A tryptophan sits on a helix of endoribonuclease YbeY from Synechococcus sp., at a site that mixes nonpolar side chains with many acidic ones. This site is the target for a 73-residue minibinder. Every structure and binding outcome here is predicted by computation, and none is measured.

Target sequence: MELDLSLDASGVEIPEPLNGSLFAHDSWVPVLQQWIELVRSNPDLSCPSVVRQAPEVSLGLHFTNDAGIAELNSQWRQKSGPTDVLSFAALDDTPDWLEGEAVELGDIIVSVDTAQRQAQNHNHSLGYELHWLISHGLLHLLGWDHPDERRLSGMLALQERLLDSTGNVLPKGQRPVEIE

Starting binder: SSAERILKAMQKRVVRIAEQALESQKDPEVRSYLNRLIELFEEGKDKEFYEVLFEYMRKFGGEGSDSYTPYPR

Computed backbone of the complex, before any changes:
């Protein structure tokens, strides 16, 4: 399928020479296409039927800072403070009128400030952290959720398959992200 | 602000879908909501836009779903 990606990083100072490719549209299109294809092509994985058949899907990816994501978190979740990622899943609340030429998945918003701190605290690269957060947000857009430990384990196992499919595996000496 | 820009980008995609749906949608009540969303977006009324969107989704999007609740990590 074709991916119509809207990417915005204009509100973020690129943190040092990790280079702009981590925030580049052309870097994320093939990654997101691979992850969507992996999920939608496997009949054993939960995926909305409209996504399995769509010739085109659309989604927004927004890199922002702690202040930007905190404002969104306050407005939508009535929670103060920043978070690492927010996902606005269009398909969860989409009425039939949203079915059309392209299937809209929604939006993923990432705080680069929080992602950088988490990468440092977990002793892995910002690149790995961003792939982790964005793959997690993408699964939410595809209808995955973790209301209990069993479904969390299933979602994390799928997420690991996504990361592996795009070469995003931790070196053997590094620990996985700790989930609270 | 960064949050304002993100909100506008999100609204714009909703409006694009609404404009497409209006080409074939025949239910006057649904058409009224779609036209209202487009109008509010053009007027820059972000709060009212989301109030109308949540009302629309609650009414037509299926009972029991949380209207446009974002997923945290």
């Amino acid at each position: 399928m074709e991916l119509d990606l809207s990417l915005d990083a204009s509100g973020v100072e690129i943190p040092e020479p990790l280079n702009g490719s981590l925030f580049a549209h052309d870097s994320w299109v093939p990654v997101l296409q691979q992850w969507i294809e992996l999920v939608r092509s496997n009949p054993d994985l939960s995926c909305p039927s409209v996504v399995r058949q769509a010739p085109e899907v659309s989604l927004g990816l927004h890199f922002t800072n702690d202040a930007g994501i905190a404002e969104l978190n306050s407005q939508w979740r009535q929670k103060s403070g920043p978070t690492d990622v927010l996902s606005f899943a269009a398909l969860d609340d989409t009425p039939d009128w949203l079915e059309g030429e392209a299937v809209e998945l929604g939006d993923i918003i990432v705080s680069v400030d929080t992602a950088q701190r988490q990468a440092q605290n977990h002793n892995h690269s910002l690149g790995y952290e961003l792939h982790w957060l964005i793959s997690h947000g993408l699964l939410h857009l595809l209808g995955w959720d973790h209301p209990d430990e069993r479904r969390l384990s299933g979602m994390l196992a799928l997420q690991e398959r996504l990361l592996d499919s795009t070469g995003n595996v931790l070196p053997k000496g590094q620990r996985p992200v700790e989930i609270e | 602000s960064s949050a304002e820009r993100i909100l506008k980008a999100m609204q714009k995609r909703v409006v694009r879908i609404a404009e497409q749906a209006l080409e074939s949608q025949k239910d006057p009540e649904v058409r009224s909501y779609l036209n209202r969303l487009i109008e509010l977006f053009e007027e820059g009324k972000d709060k009212e836009f989301y109030e109308v969107l949540f009302e629309y989704m609650r009414k037509f999007g299926g009972e029991g779903s949380d209207s446009y609740t974002p997923y945290p990590r």

The tryptophan is the target's W76. The binder meets the site with its first and third helices and an extended tail. Each variant mutates the baseline, meaning the best design so far.

What does E19R, a charge reversal in the first helix, do? Predicted binding stays about the same, and so the baseline stands. Neither side chain keeps in touch with the target, which probably explains why the charge matters little.

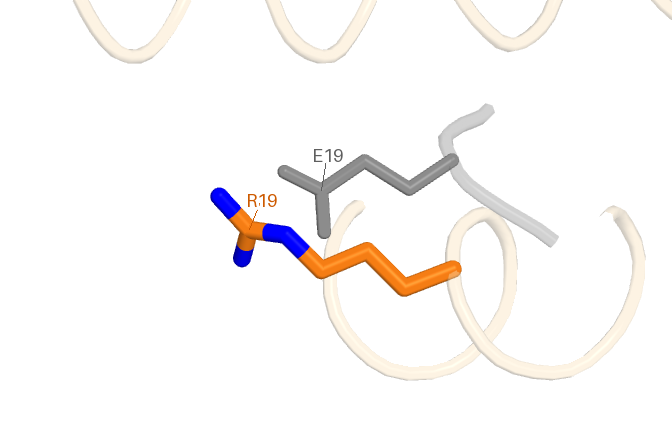
E19R, with the old side chain gray and the new one orange; target residues are blue in close-ups, but none is near enough to draw here. The close-ups each come from a single predicted structure, whose polar contacts are dashed; the discussion ignores those that don't recur across predictions.

How do L7P in the first helix and Q25N in a loop fare together? This variant is expected to be a weaker binder and is dropped. The binder's L7 lies against target L72 and W76, while Q25 has no lasting partner. The variant cannot be placed reliably. Proline may disrupt the helix, though its effect is not tested alone.

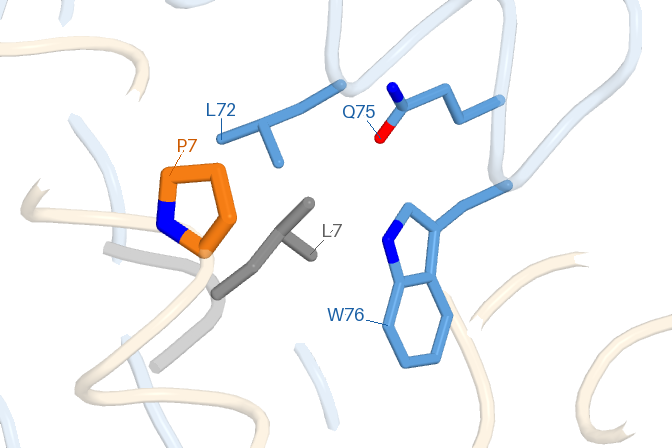
L7P beside target L72, Q75 and W76.

What if the first helix takes A3L? A weaker binder is predicted, so alanine stays. Its methyl group nestles against target E71 and L72, whereas the leucine variant has no dependable modelled position. The space may be too tight for a larger side chain.

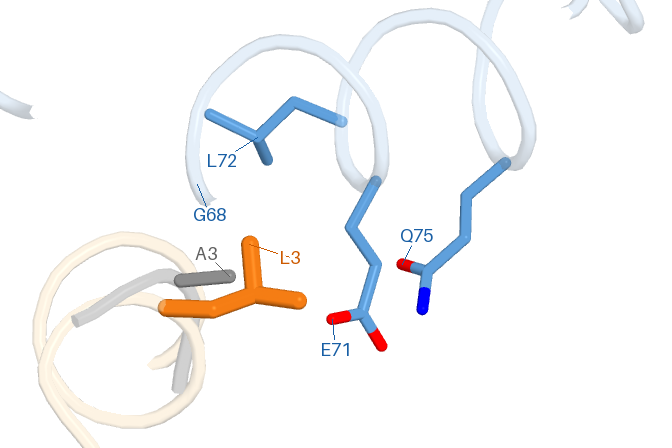
A3L with target G68, E71, L72 and Q75.

What comes of pairing L7E with P72A in the tail? The pair is expected to make a far stronger binder and becomes the baseline. The binder's E7 still touches target L72 and now hydrogen-bonds to Q75 and W76, whose amide and indole groups suit a carboxylate. In the tail, A72 keeps proline's contact with target R77, and the backbone of binder R73 gains a hydrogen bond to target H146. Either mutation could supply the gain.

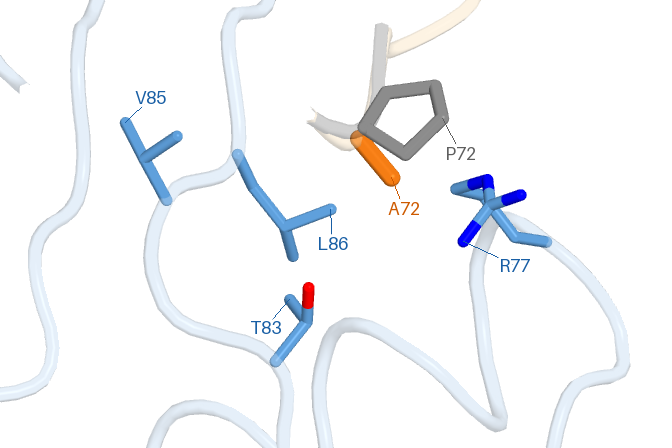
P72A near target R77, T83, V85 and L86.

Where do Y50R in the third helix and S65G in a loop lead? They give a stronger predicted binder, and both are kept. Tyrosine rests on target W76, while the long arginine lies along Q75 as well. Glycine gives up serine's faint contact with target D93. The binder also shifts, bringing its M10 against W76 and losing hydrogen bonds to target T64 and S10, so no single contact can take the credit.

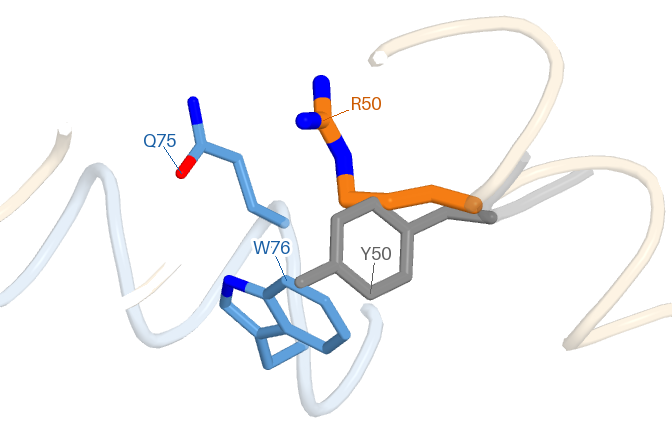
Y50R beside target Q75 and W76, with the old binder overlaid on the variant.

Does D27N, which removes a loop charge, matter? The variant is expected to bind about as well as the baseline and is not adopted. Neither residue engages the target steadily.

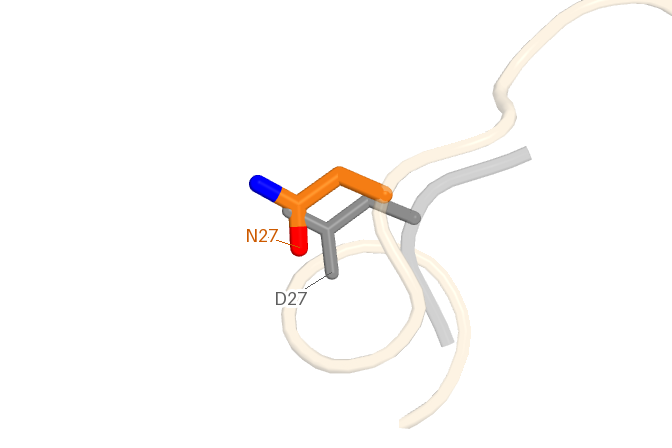
D27N, with no target residue close enough to draw.

How does the first helix respond to two aromatics, I6F and R13Y? The prediction is a far weaker binder, and both are discarded. The baseline's I6 fits among target L72, F88, D107 and I109, and its R13 forms salt bridges with target E104 and D107. No trustworthy arrangement emerges for the variant. Crowding by phenylalanine, loss of the positive charge, or both could be responsible.

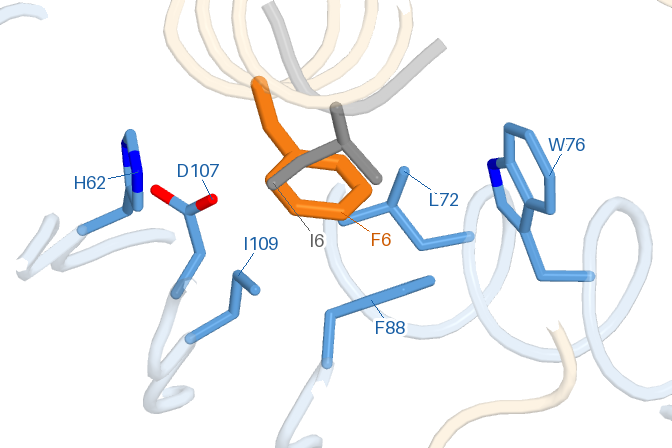
I6F among target H62, L72, W76, F88, D107 and I109.

What about R5P and R13E, in the same helix? This pair is expected to bind far more weakly, leaving the baseline in place. Binder R5 only grazes target H62, but proline could distort the helix. Glutamate at 13 would face the target's E104 and D107, turning attraction into repulsion. Both explanations are inferences, since the variant's placement is uncertain.

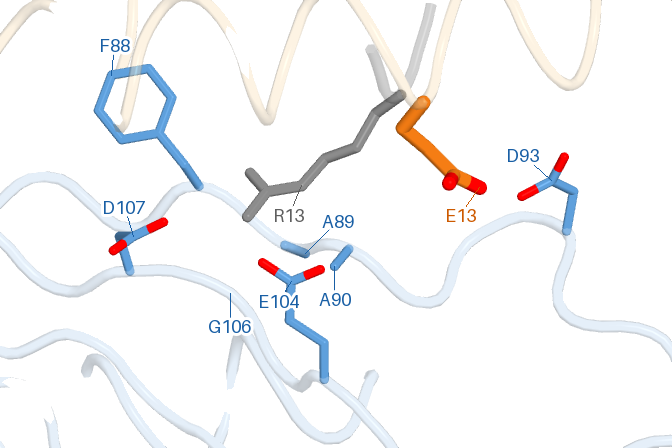
R13E near target A90, E104, G106 and D107, with the variant overlaid on the earlier design.

What follows from S1Y at the binder's N-terminus? Expected binding is essentially unchanged, and serine stays. Neither residue holds on to the target. The binder shifts, gaining contacts with target T64 and G68 and losing some with F88, D107 and A90, an apparently even trade.

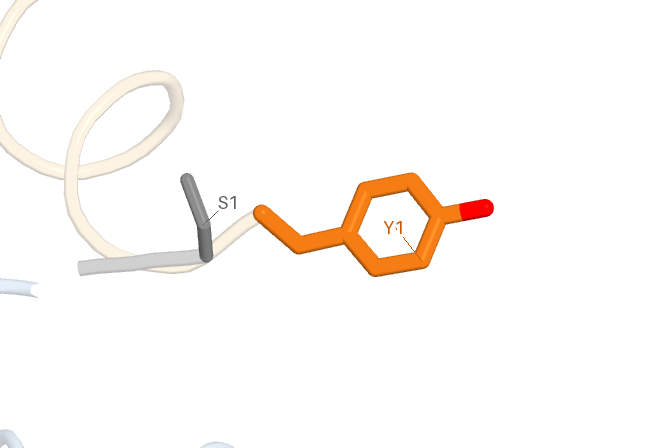
S1Y, with the old binder overlaid on the variant and no target residue near enough to show.

How do R16E in the first helix and A72V in the tail compare with the baseline? They come out level in predicted binding and are not retained. Binder R16 brushes target A90 and D93, whereas glutamate sits near the like charge of target E104. Valine exchanges alanine's contact with target R77 for glancing ones with T83, V85, H136 and E180. The binder moves too, and the contacts do not clearly explain why these changes cost nothing.

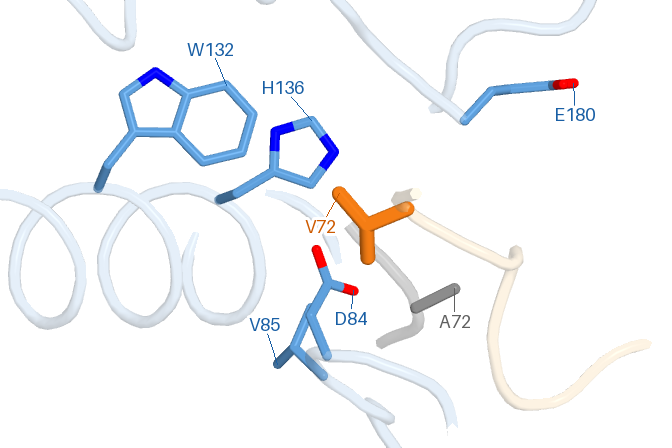
A72V near target D84, V85, W132, H136 and E180, with the old binder overlaid on the variant.

What happens with S24K, at the end of the first helix? A stronger binder is expected, and this becomes the baseline. Serine has no steady partner, but lysine reaches target L98, a nonpolar surface that can suit its long carbon chain. The accompanying shift resembles those of the previous two variants, which brought no gain, so the added reach is the likelier explanation.

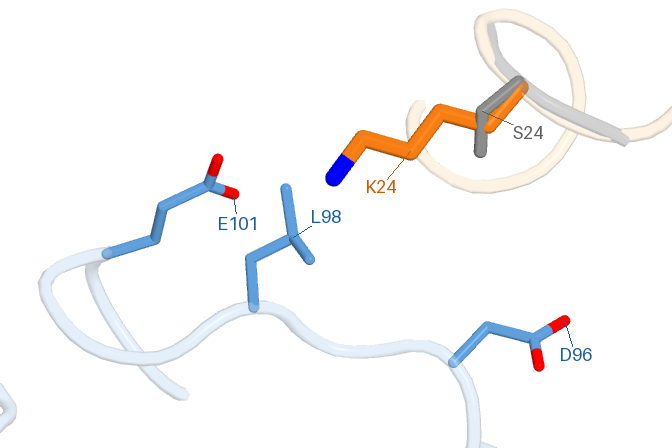
S24K beside target D96, L98 and E101, with the old binder overlaid on the variant.

What is the effect of Y68F, which removes a hydroxyl in the tail? The variant is predicted to be neither stronger nor weaker, so tyrosine remains. Tyrosine leans on target W76 and F88, while phenylalanine lies against A90. Contacts with target D92 and D93 are lost elsewhere, so the contacts alone do not account for the tie.

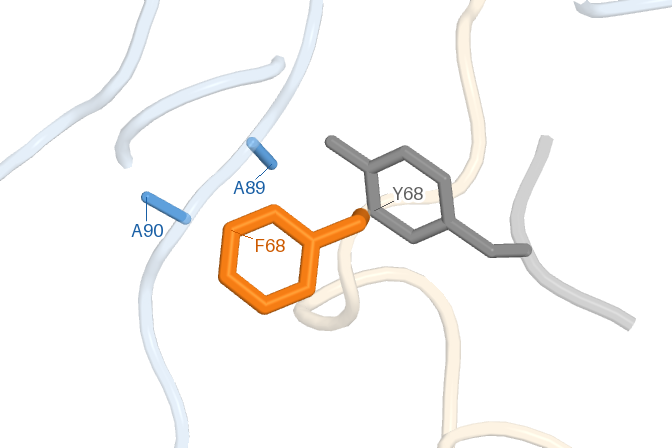
Y68F near target A89 and A90, with the old binder overlaid on the variant.

What do R5K in the first helix and D66L in a loop do together? The result is expected to be a far stronger binder, and both are carried forward. Lysine preserves arginine's salt bridge to target D8 and hydrogen bond to S10, and also presses against D8. Position 66 has no stable contact before or after. Elsewhere, binder K24 meets target W97 and binder S67 hydrogen-bonds to the backbone of target D92, while the tail loses contacts with W76 and R77. These modest changes do not explain the size of the gain or show which mutation causes it.

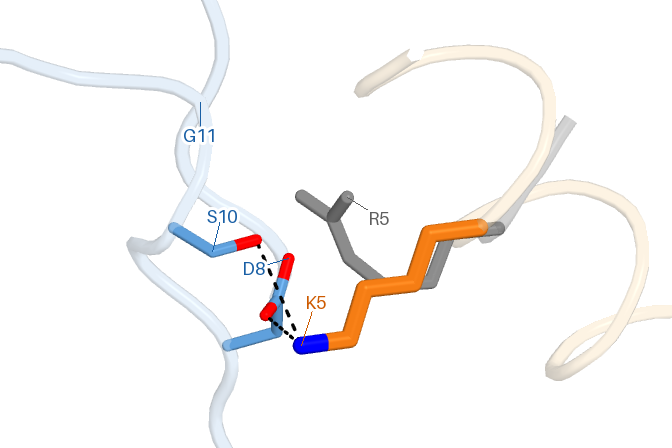
R5K with target D8, S10 and G11.

How does the tail fare with Y71R and R73S? Modelled binding is about equal, and the baseline is kept. Arginine at 71 retains the backbone hydrogen bond to target S87 and forms salt bridges with D92 and D145, both of which tyrosine already touches. Serine at 73 gives up a salt bridge to target D84 and contact with W132, but hydrogen-bonds to D84 and, through its backbone, to V85 and H136. Gains and losses may cancel.

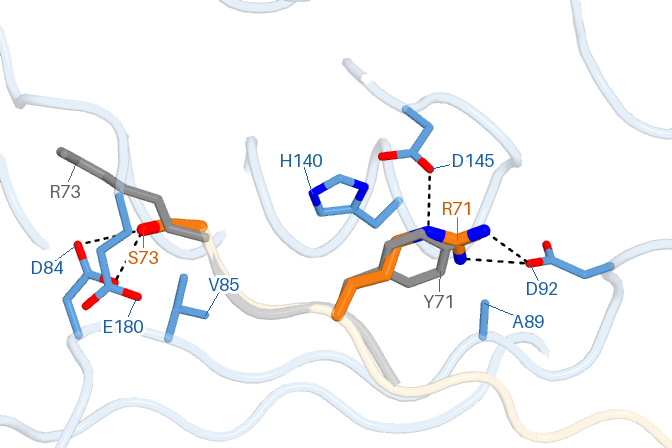
Y71R and R73S among target D84, V85, D92, H140 and D145.

What changes with M10L and Q20R in the first helix? The variant is expected to be a comparable binder, and neither mutation is kept. Leucine touches the same target residues as methionine, W76, F88 and D107, suggesting that either nonpolar chain fits. Arginine replaces glutamine's marginal contacts with a hydrogen bond to the backbone of target A102, without evident benefit to the pair.

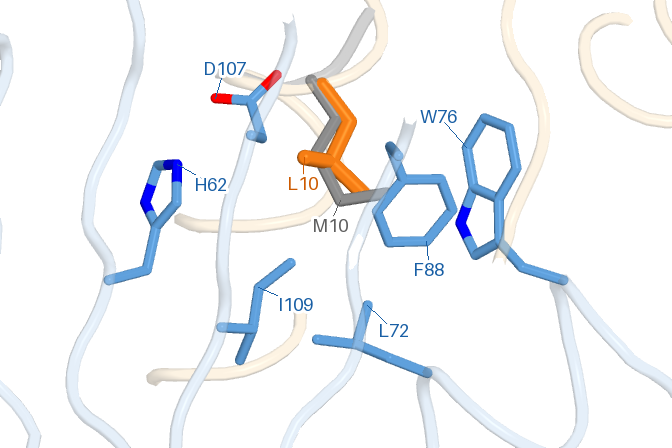
M10L with target H62, L72, W76, F88, D107 and I109.

The best design carries R5K, L7E, S24K, Y50R, S65G, D66L and P72A. It is expected to be a far stronger binder than the start, and its interface is modelled with confidence.

Final binder: SSAEKIEKAMQKRVVRIAEQALEKQKDPEVRSYLNRLIELFEEGKDKEFREVLFEYMRKFGGEGGLSYTPYAR

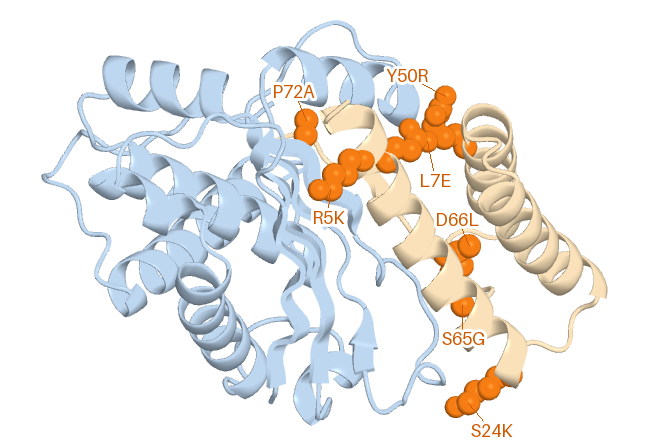
The whole final complex, with the target pale blue, the binder pale orange and the side chains that differ from the start as orange spheres.

The predictions favor a first helix with a small residue at 3, a branched nonpolar one at 6 against target L72 and I109, and methionine or leucine at 10. Its polar positions match their neighbours: lysine at 5 pairs with target D8, glutamate at 7 hydrogen-bonds to W76, arginine at 13 bridges E104 and D107, and lysine at 24 reaches the loop holding W97 and L98. Of the retained mutations, only S24K is tested alone.

They also favor surrounding target W76 with long or aromatic side chains at binder positions 50, 53 and 54, and pairing the tail's backbone at 69 and 71 with target A89 and S87. The tail's side chains appear more negotiable. The predictions argue against leucine at 3 and, on the evidence of paired mutations, against proline in the first helix, an aromatic ring at 6, and loss of the positive charge at 13.